Target, an HTH tetR-type domain-containing protein: MGRRRAFDEDEVVRAAVELFGGRSYDGVSIDDLVNHLGVHRNSLYKTFGSKRGLYLVALRRHLADDVRPLAETLAAATDAATALRLVTSADLGLLLLAAAERAPADEEVATEVTTALATVDQAIADALGIPIDLAAALTATALGLRLRGDPGGAGAALTRRLDPLD

Starting nanobody: QVQLQESGGGLVQAGGSLRLSCAASGRTDDINAMGWFRQAPGKEREFVAAVLFIIGKTYNADSVKGRFTISRDNAKNTVSLQMNSLKPEDTAVYYCAASRLIRGPGTGYDYWGQGTQVTVSS

Predicted complex (target, then binder):
């Protein structure tokens, strides 16, 4: 068993999730991380190897803390409207930025994003008893409404058409 | 924009019970979760319990499971923490917290109360 580094690393990683989720990968410099996290540059490099290394740890932490619990919570959803509200209300900022910014150019990020979205899709499909393709469409709708807002009640209009599906 | 006010703290003997209450005021229509945290002197703040408003799901830290119960009161913007079988280790300042976004139950709360002292004597 290696040495435990959780306390300082945990605080740094959680702060990195917030910073990257708010500013994107390219929008955050090493100096921004040093200043925001209150740690020495050498400590960041020694622990995480690179900005990319810290980003991947932060992304995985975000997926564990925010996305996996969302999937578990979706198991209790009883209709499409509830599932949509849960996804649109969840803290998915870093996941969305990772999908748009880094996944096209970074295979490891792409894998994490794809796996996370598939997990959400499957949770919706299982909870509502619907085909996975429809669950994926509902997930995509929730993410889209999150990005643009919900003009004219588009979410409610869609879910009225989905219920009941049987 | 959201103010949280705790009440119900105090001194109690080991094995006793207390009920904490937290009322949210201000712009509360966007709140999706509320919870309780605690911090003993010289220790880090730790998660105690939370409730998600959309589905009513509750969570408890392992250290309080079976002894503490979080519930959302009829006023919708009020949560309570029923604390039974109290131990000296439960002595801490208890903070109410609320979040606009749904996150893991022990993470990322946007609003915090001032705290209420709970002291459990031997």
């Amino acid at each position: 068993m290696g040495r435990r580094r959780a306390f300082d690393e945990d605080e740094v990683v959680r702060a990195a999730v917030e910073l990257f989720g708010g500013r994107s990968y390219d929008g955050v410099s090493i100096d921004d991380l040093v200043n925001h996290l209150g740690v020495h540059r050498n400590s960041l490099y020694k622990t995480f190897g690179s900005k990319r290394g810290l980003y991947l740890v932060a992304l995985r932490r975000h997926l564990a803390d925010d996305v996996r619990p969302l999937a578990e919570t979706l198991a209790a959803a009883t209709d499409a409207a509830t599932a949509l509200r849960l996804v649109t209300s969840a803290d998915l900022g870093l996941l969305l930025l990772a999908a748009a910014e880094r996944a096209p150019a970074d295979e490891e990020v792409a894998t994490e994003v794809t796996t996370a979205l598939a997990t959400v899709d499957q949770a919706i499909a299982d909870a509502l008893g619907i085909p996975i393709d429809l669950a994926a469409a509902l997930t995509a709708t929730a993410l889209g409404l999150r990005l643009r807002g919900d003009p004219g009640g588009a979410g409610a209009a869609l879910t009225r058409r989905l219920d009941p599906l049987d | 924009q959201v103010q949280l006010q705790e009440s119900g703290g105090g001194l109690v003997q080991a094995g006793g019970s207390l009920r904490l209450s937290c009322a949210a005021s201000g712009r509360t229509d966007d709140i999706n979760a509320m919870g309780w945290f605690r911090q003993a002197p010289g220790k880090e703040r730790e998660f105690v319990a939370a409730v998600l408003f959309i589905i009513g799901k509750t969570y408890n830290a392992d250290s309080v499971k079976g002894r503490f119960t979080i519930s959302r009161d009829n006023a919708k913007n009020t949560v309570s923490l029923q604390m039974n079988s109290l131990k000296p280790e439960d002595t801490a300042v208890y903070y109410c917290a609320a979040s606009r976004l749904i996150r893991g139950p022990g993470t990322g709360y946007d609003y915090w109360g001032q705290g209420t002292q709970v002291t459990v004597s031997s």

Nothing here was measured; every structure and every effect on binding was predicted.

## Round 1: Position 32

Asn32→Ser shortened a binder CDR1 residue that grazed target Ser89. The variant was predicted to bind more weakly than the starting design. It could not be placed reliably on the target, leaving the cause unclear, and the starting sequence remained the working design.

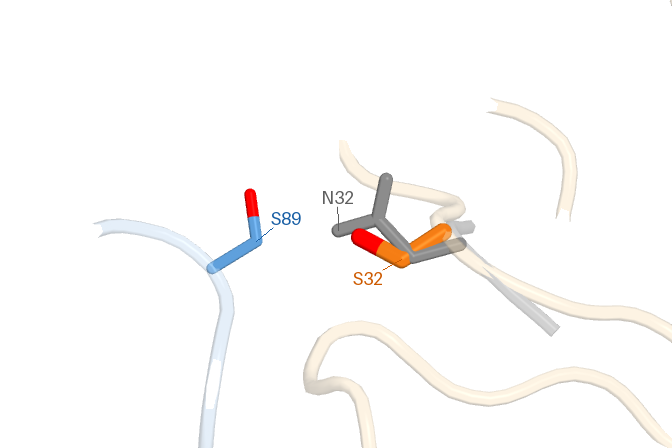
Asn32→Ser beside target Ser89, with the old side chain gray, the new one orange and the target blue. Dashes in these pictures mark polar contacts in a single prediction; the discussion ignores those that don't recur across predictions.

## Round 2: Positions 101 and 106

Leu101→Ile and Gly106→Val changed the binder's CDR3, where Leu101 rested against target Asp91 and Gly106 had no lasting partner. With both introduced, the nanobody became a weaker binder in the model. No dependable complex emerged to explain why, and both were dropped.

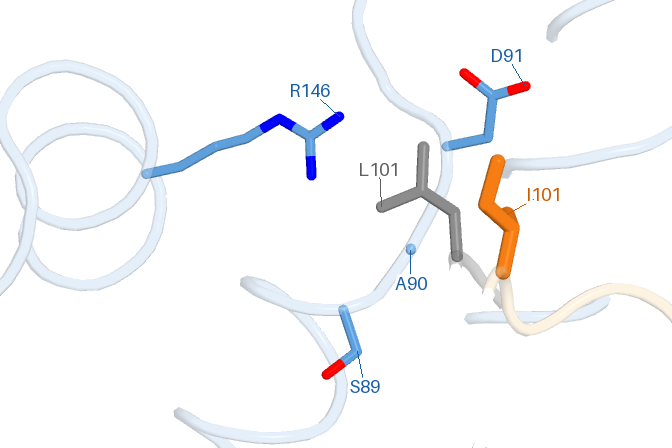
Leu101→Ile near target Ser89, Ala90 and Asp91.

## Round 3: Positions 100, 101 and 103

Arg100→Tyr, Leu101→Arg and Arg103→Lys came together. Binder Arg100 brushed target Ser89, while Leu101 and Arg103 lay against target Asp91, Arg103 forming a salt bridge. The set was predicted to disfavor binding and was discarded. The binding geometry became uncertain, perhaps because the charges around Asp91 had been rearranged.

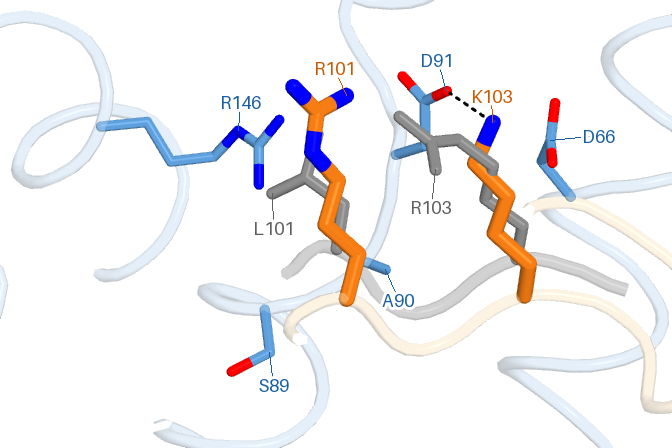
Arg103→Lys and Leu101→Arg near target Asp66, Ser89 and Asp91.

## Round 4: Positions 103 and 104

Arg103→Ser replaced the binder's salt-bridge partner for target Asp91, and Gly104→Val replaced a glycine whose backbone hydrogen-bonded to target Asp65 and Asp66. Predicted affinity declined, and neither was kept. No trustworthy pose resulted, but serine cannot supply a positive charge, and valine may have restricted the loop's backbone.

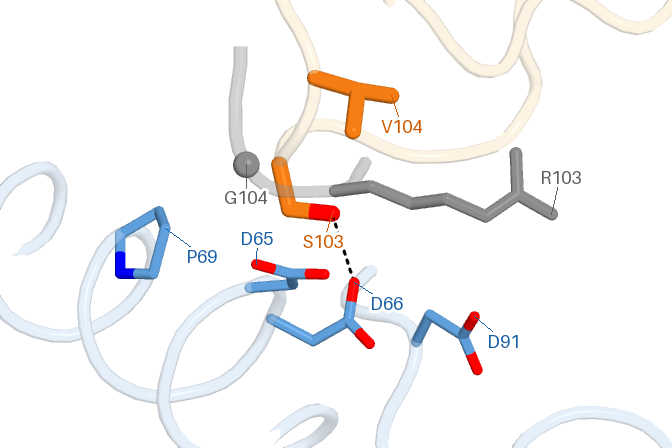
Arg103→Ser and Gly104→Val near target Asp65, Asp66 and Asp91.

## Round 5: Positions 53, 104 and 108

Phe53→Leu and Gly108→Asp altered binder residues without stable contacts, while Gly104→Asn replaced the glycine bonded to target Asp65 and Asp66. Modeling suggested that the binder roughly retained its affinity, and the working design stood.

Asn104 only skimmed those aspartates, and Asp108 sat near the like charge of target Glu18. A new hydrogen bond and packing between binder Asn32 and target Ser89 may have compensated.

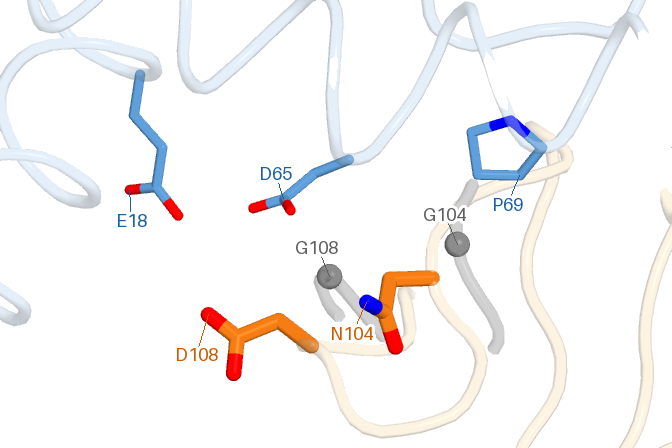
Gly104→Asn and Gly108→Asp near target Glu18, Asp65 and Pro69.

## Round 6: Position 59

Tyr59→Phe removed the hydroxyl from a binder CDR2 residue that hydrogen-bonded to target Thr73. Put simply, the binder was predicted to stick more tightly, and Phe59 entered the working design. The ring scarcely reached Thr73, so the contacts did not explain the gain, though the hydrogen bond was apparently dispensable.

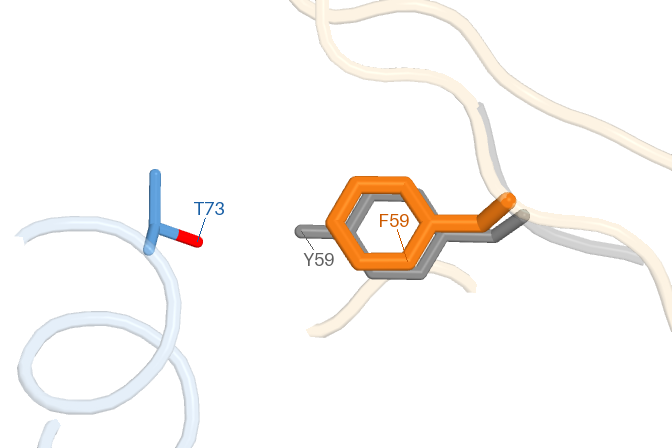
Tyr59→Phe beside target Thr73.

## Round 7: Positions 32 and 106

Asn32→Gln lengthened the binder residue grazing target Ser89, and Gly106→Arg added charge at a position without a steady contact. The variant was expected to bind more weakly than the working design and was set aside.

The binder shifted, and Gln32 had no regular partner. Its Arg106 and Arg103 formed salt bridges with target Glu72 and Asp66, respectively, but its Ile102 lost backbone hydrogen bonds to target Ser89 and Asp91. The new charge pairs probably could not repay that loss.

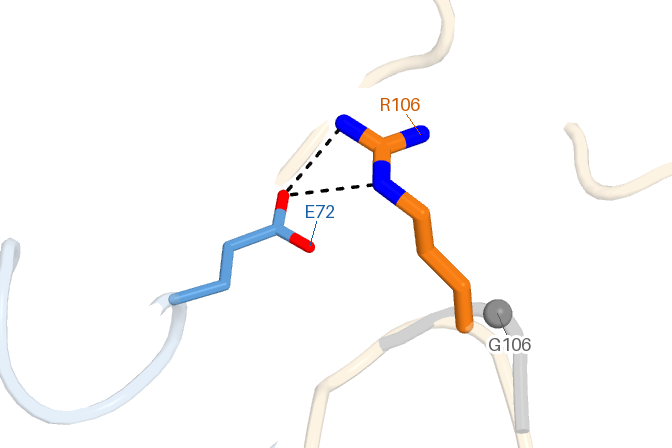
Gly106→Arg near target Glu72, with the old binder laid onto the new pose.

## Round 8: Positions 32 and 101

Asn32→Gln was paired with Leu101→Lys, at binder positions that respectively brushed target Ser89 and leaned on target Asp91. Once both were in, the nanobody became a far weaker binder by prediction, and the pair was not adopted. There was no reliable pose from which to read a cause.

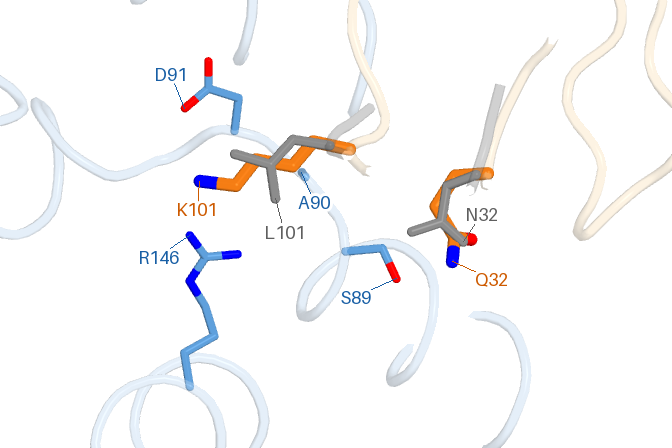
Leu101→Lys and Asn32→Gln near target Ser89, Ala90 and Asp91.

## Round 9: Positions 55 and 108

Ile55→Val trimmed a binder side chain then touching target Ala76 and Ala77, and Gly108→Arg filled a position with no consistent contact. Together they strongly favored binding in the model, and both joined the working design.

Val55 nestled against target Ala76 and Leu86, while Arg108 formed salt bridges with target Glu18 and Asp91. Binder Lys57 also met target Thr73, and binder Thr107 met target Asp65. Positive charge plausibly suited this acidic patch, although neither edit was tested alone.

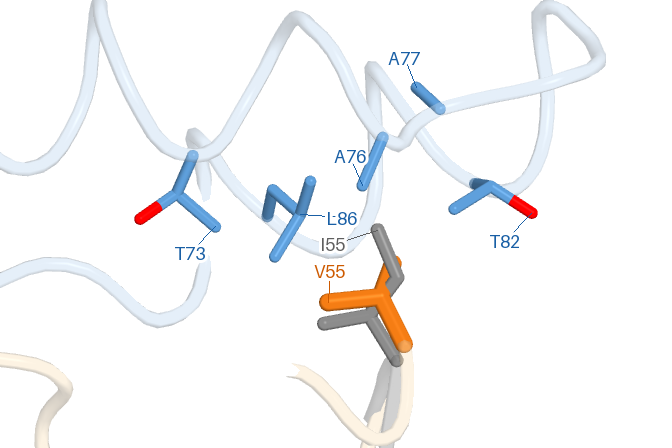
Ile55→Val among target Ala76, Ala77 and Leu86.

## Round 10: Positions 52 and 104

Leu52→Ile reshaped a binder contact with target Thr73, and Gly104→Asn replaced the glycine bonded to the backbone of target Asp65. Computed affinity fell below that of the working design, which was retained.

Ile52 still touched Thr73. Asn104 lay against Asp65 and made a backbone hydrogen bond to target Asp66, but the bond to Asp65 vanished, as did binder Thr107's contact there. Those losses were the likelier cause.

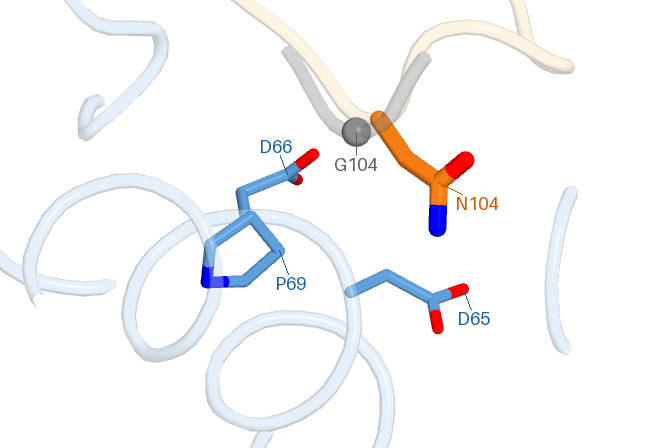
Gly104→Asn near target Asp65, Asp66 and Pro69.

## Round 11: Positions 99, 101 and 106

Ser99→Met, Leu101→Lys and Gly106→Arg changed three binder residues, of which only Leu101 steadily touched the target, at Asp91. Modeling suggested a large loss of affinity, so none was kept. The binder moved, no new side chain found a lasting partner, and its Arg108 lost the salt bridge to Asp91, which may have contributed.

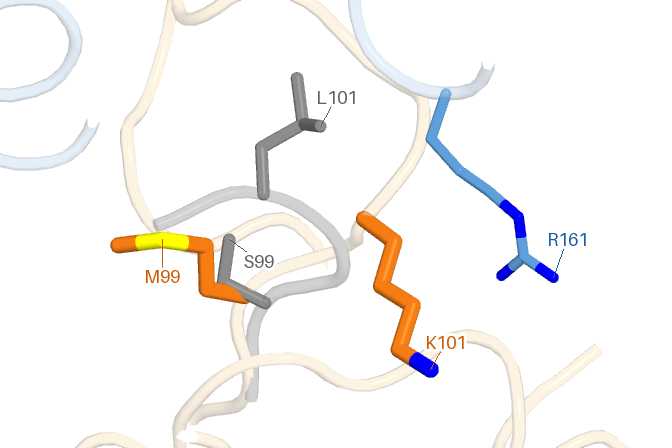
Leu101→Lys and Ser99→Met with target Arg161, the old binder laid onto the new pose.

## Round 12: Position 104

Gly104→Asn alone replaced the binder glycine bonded to target Asp65. The binder was predicted to stick less tightly, and glycine stayed.

Asn104 made only glancing contact with target Asp65 and Asp66, and binder Thr107 left Asp65, although binder Asn32 gained a hydrogen bond to target Ser89. Glycine's small size and flexibility probably let the two backbones meet, a benefit whose loss other changes may have masked in round 5.

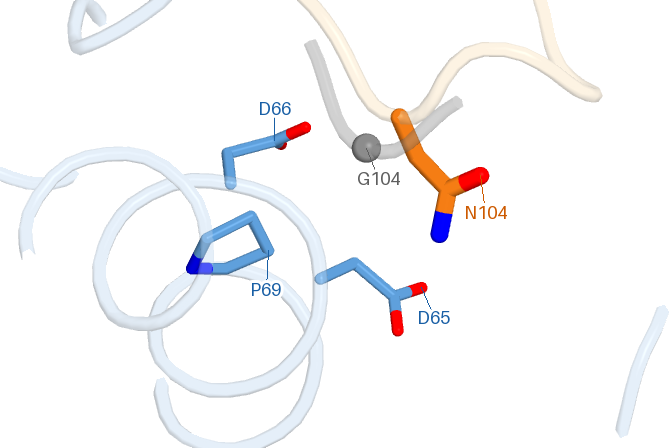
Gly104→Asn beside target Asp65, Asp66 and Pro69.

## Round 13: Positions 32, 52 and 101

Asn32→Gln, Leu52→Ile and Leu101→Lys were combined. The old binder residues respectively grazed target Ser89 and rested on target Thr73 and Asp91. The variant was expected to bind more strongly than the working design and took its place.

Gln32 now packed against Ser89, while Ile52 and Lys101 kept their predecessors' partners. Binder Phe59 gained contact with target Pro69, and binder Ile102 with target Leu86 and Ala90, suggesting a snugger overall fit. Two of these edits had fared very poorly in round 8, so their effect seemingly depended on Ile52, Val55 or Arg108 being present.

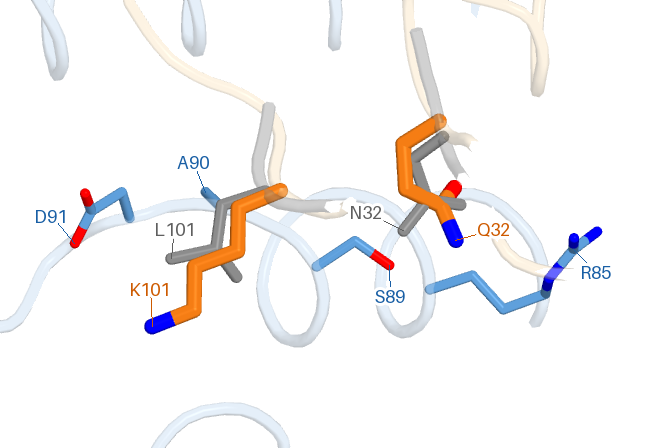
Leu101→Lys and Asn32→Gln near target Arg85, Ser89 and Asp91.

## Round 14: Positions 57 and 106

Lys57→Arg changed a binder residue lying on target Thr73, and Gly106→Gln changed one without a firm contact. With these edits the nanobody became a weaker predicted binder, and both were dropped. Arg57 still met Thr73 and Gln106 found no partner, but binder Phe59 lost its packing against target Pro69, a possible source of the decline.

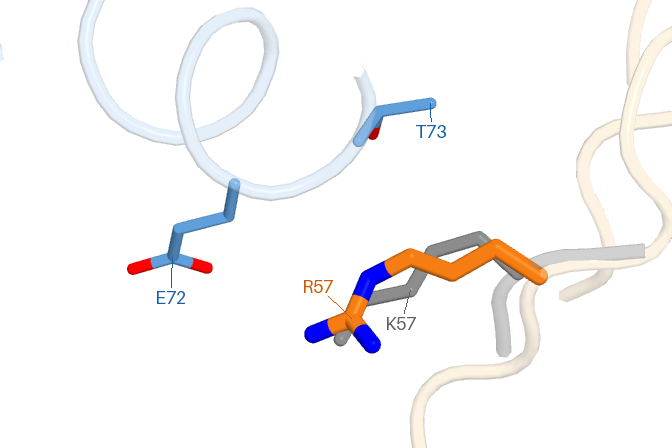
Lys57→Arg near target Glu72 and Thr73.

## Round 15: Position 103

Arg103→Lys swapped the binder residue that both packed against target Asp91 and paired with its charge. The edit disfavored binding in the model and was rejected.

Lys103 kept the salt bridge but not the packing. Backbone hydrogen bonds from binder Ile102 to Asp91 and from binder Gly104 to target Asp66 also disappeared. Charge alone seemed insufficient; arginine's broad, flat tip may have helped seat the loop.

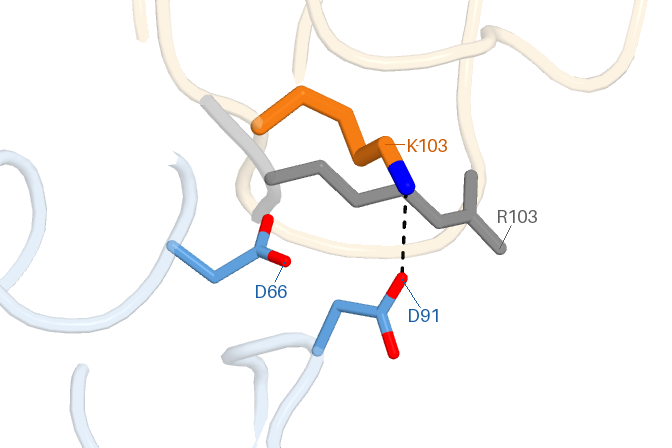
Arg103→Lys near target Asp66 and Asp91.

## Round 16: Positions 57 and 102

Lys57→Ala truncated a binder contact with target Thr73. Ile102→Leu altered a residue that packed against target Leu86, Ser89 and Ala90 and bonded to the backbones of Ser89 and Asp91. Predicted affinity dropped steeply, and neither edit was carried forward.

Ala57 merely brushed target Ala76. Leu102 reached target Leu70 but lost Ala90 and the Ser89 bond, while binder Gly104 lost its bond to target Asp65. New contacts, including a salt bridge from binder Arg103 to target Asp66, apparently could not compensate.

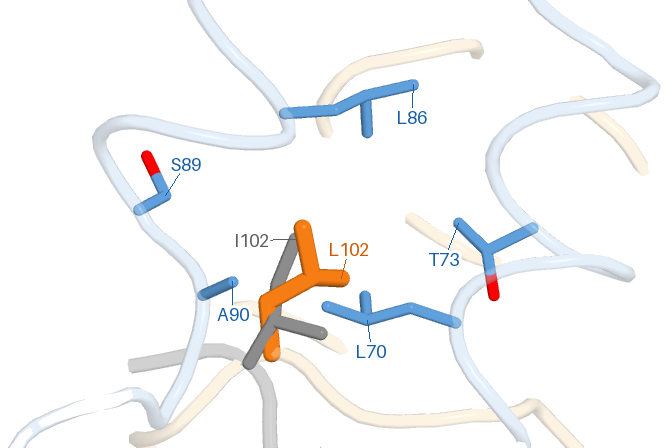
Ile102→Leu among target Leu70, Leu86, Ser89 and Ala90.

## Round 17: Positions 101, 104 and 107

Lys101→Asn, Gly104→Leu and Thr107→Leu replaced binder residues that respectively touched target Asp91, bonded to target Asp65 and Asp66, and leaned on Asp65. Modeling indicated that the binder lost much affinity, so the working design was unchanged.

Asn101 only grazed target Ser89, Leu104 traded its hydrogen bonds for contact with target Pro69, and Leu107 stayed on Asp65. Binder Ile102 also lost its bond to Asp91. Less positive charge and fewer backbone bonds probably suited this acidic surface poorly.

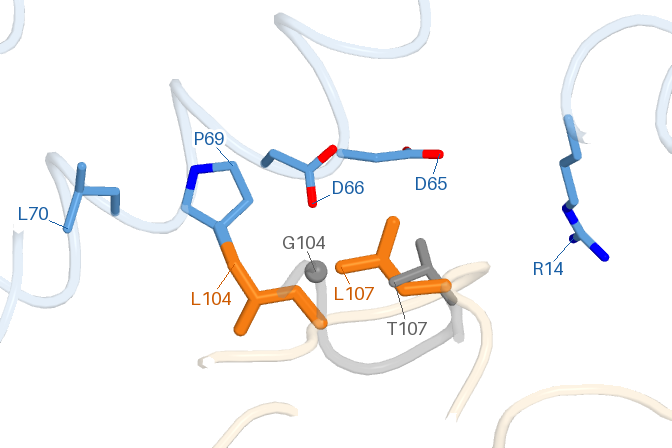
Gly104→Leu and Thr107→Leu near target Asp65, Asp66 and Pro69.

## Round 18: Positions 102 and 107

Ile102→Phe enlarged the binder side chain against target Leu86, Ser89 and Ala90, and Thr107→Leu changed the one against target Asp65. The binder was predicted to stick far less tightly, and both were discarded.

Phe102 kept its backbone bonds and Ala90 contact, but its other packing moved to target Pro69, Leu70 and Thr73. Leu107 remained on Asp65. The ring may have fitted poorly, or leucine may have been an unfavorable neighbor for a carboxylate.

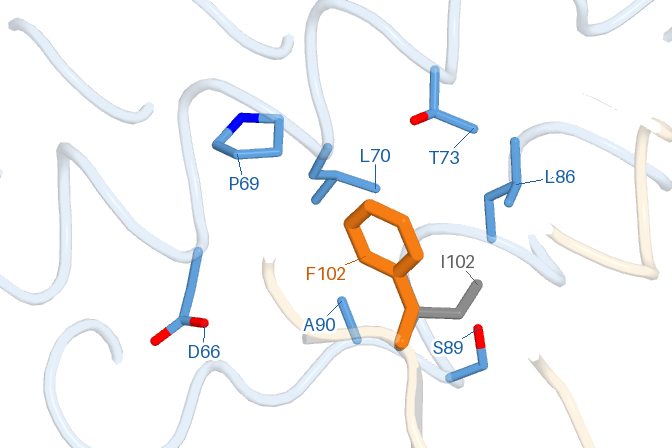
Ile102→Phe among target Pro69, Leu70, Thr73, Leu86 and Ala90.

## The resulting design and its lessons

The best design came from round 13: QVQLQESGGGLVQAGGSLRLSCAASGRTDDIQAMGWFRQAPGKEREFVAAVIFIVGKTFNADSVKGRFTISRDNAKNTVSLQMNSLKPEDTAVYYCAASRKIRGPGTRYDYWGQGTQVTVSS

It carried Asn32→Gln, Leu52→Ile, Ile55→Val, Tyr59→Phe, Leu101→Lys and Gly108→Arg. Its predicted binding was far better than at the start, and its interface was modeled with confidence.

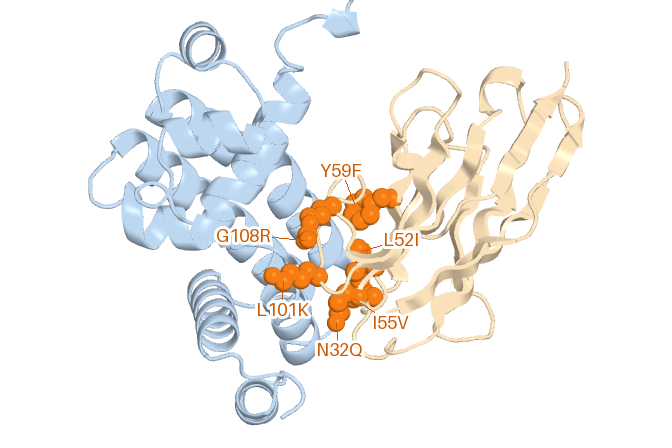
The final complex, with the target pale blue, the binder pale orange and the changed side chains as orange spheres.

The predictions favored a CDR3 held by backbone hydrogen bonds, with binder Ile102 against target Ser89 and Asp91, and binder Gly104 against target Asp65 and Asp66. Around this acidic site they favored Lys101, Arg103, Thr107 and Arg108 on the binder, although Arg108's salt bridges from round 9 were not among the final contacts.

In CDR2 they favored aliphatic side chains at 52, 54 and 55 against target Thr73, Ala76 and Leu86, with binder Lys57 on Thr73 and binder Phe59 on target Pro69 and Glu72. Binder Gln32 added packing against target Ser89, though, like Lys101, it was favored only in combination.

The predictions argued against replacing binder Gly104 or exchanging Arg103 even for lysine. Less conclusively, because those edits never came alone, they also argued against reshaping Ile102 or adding a side chain at Gly106.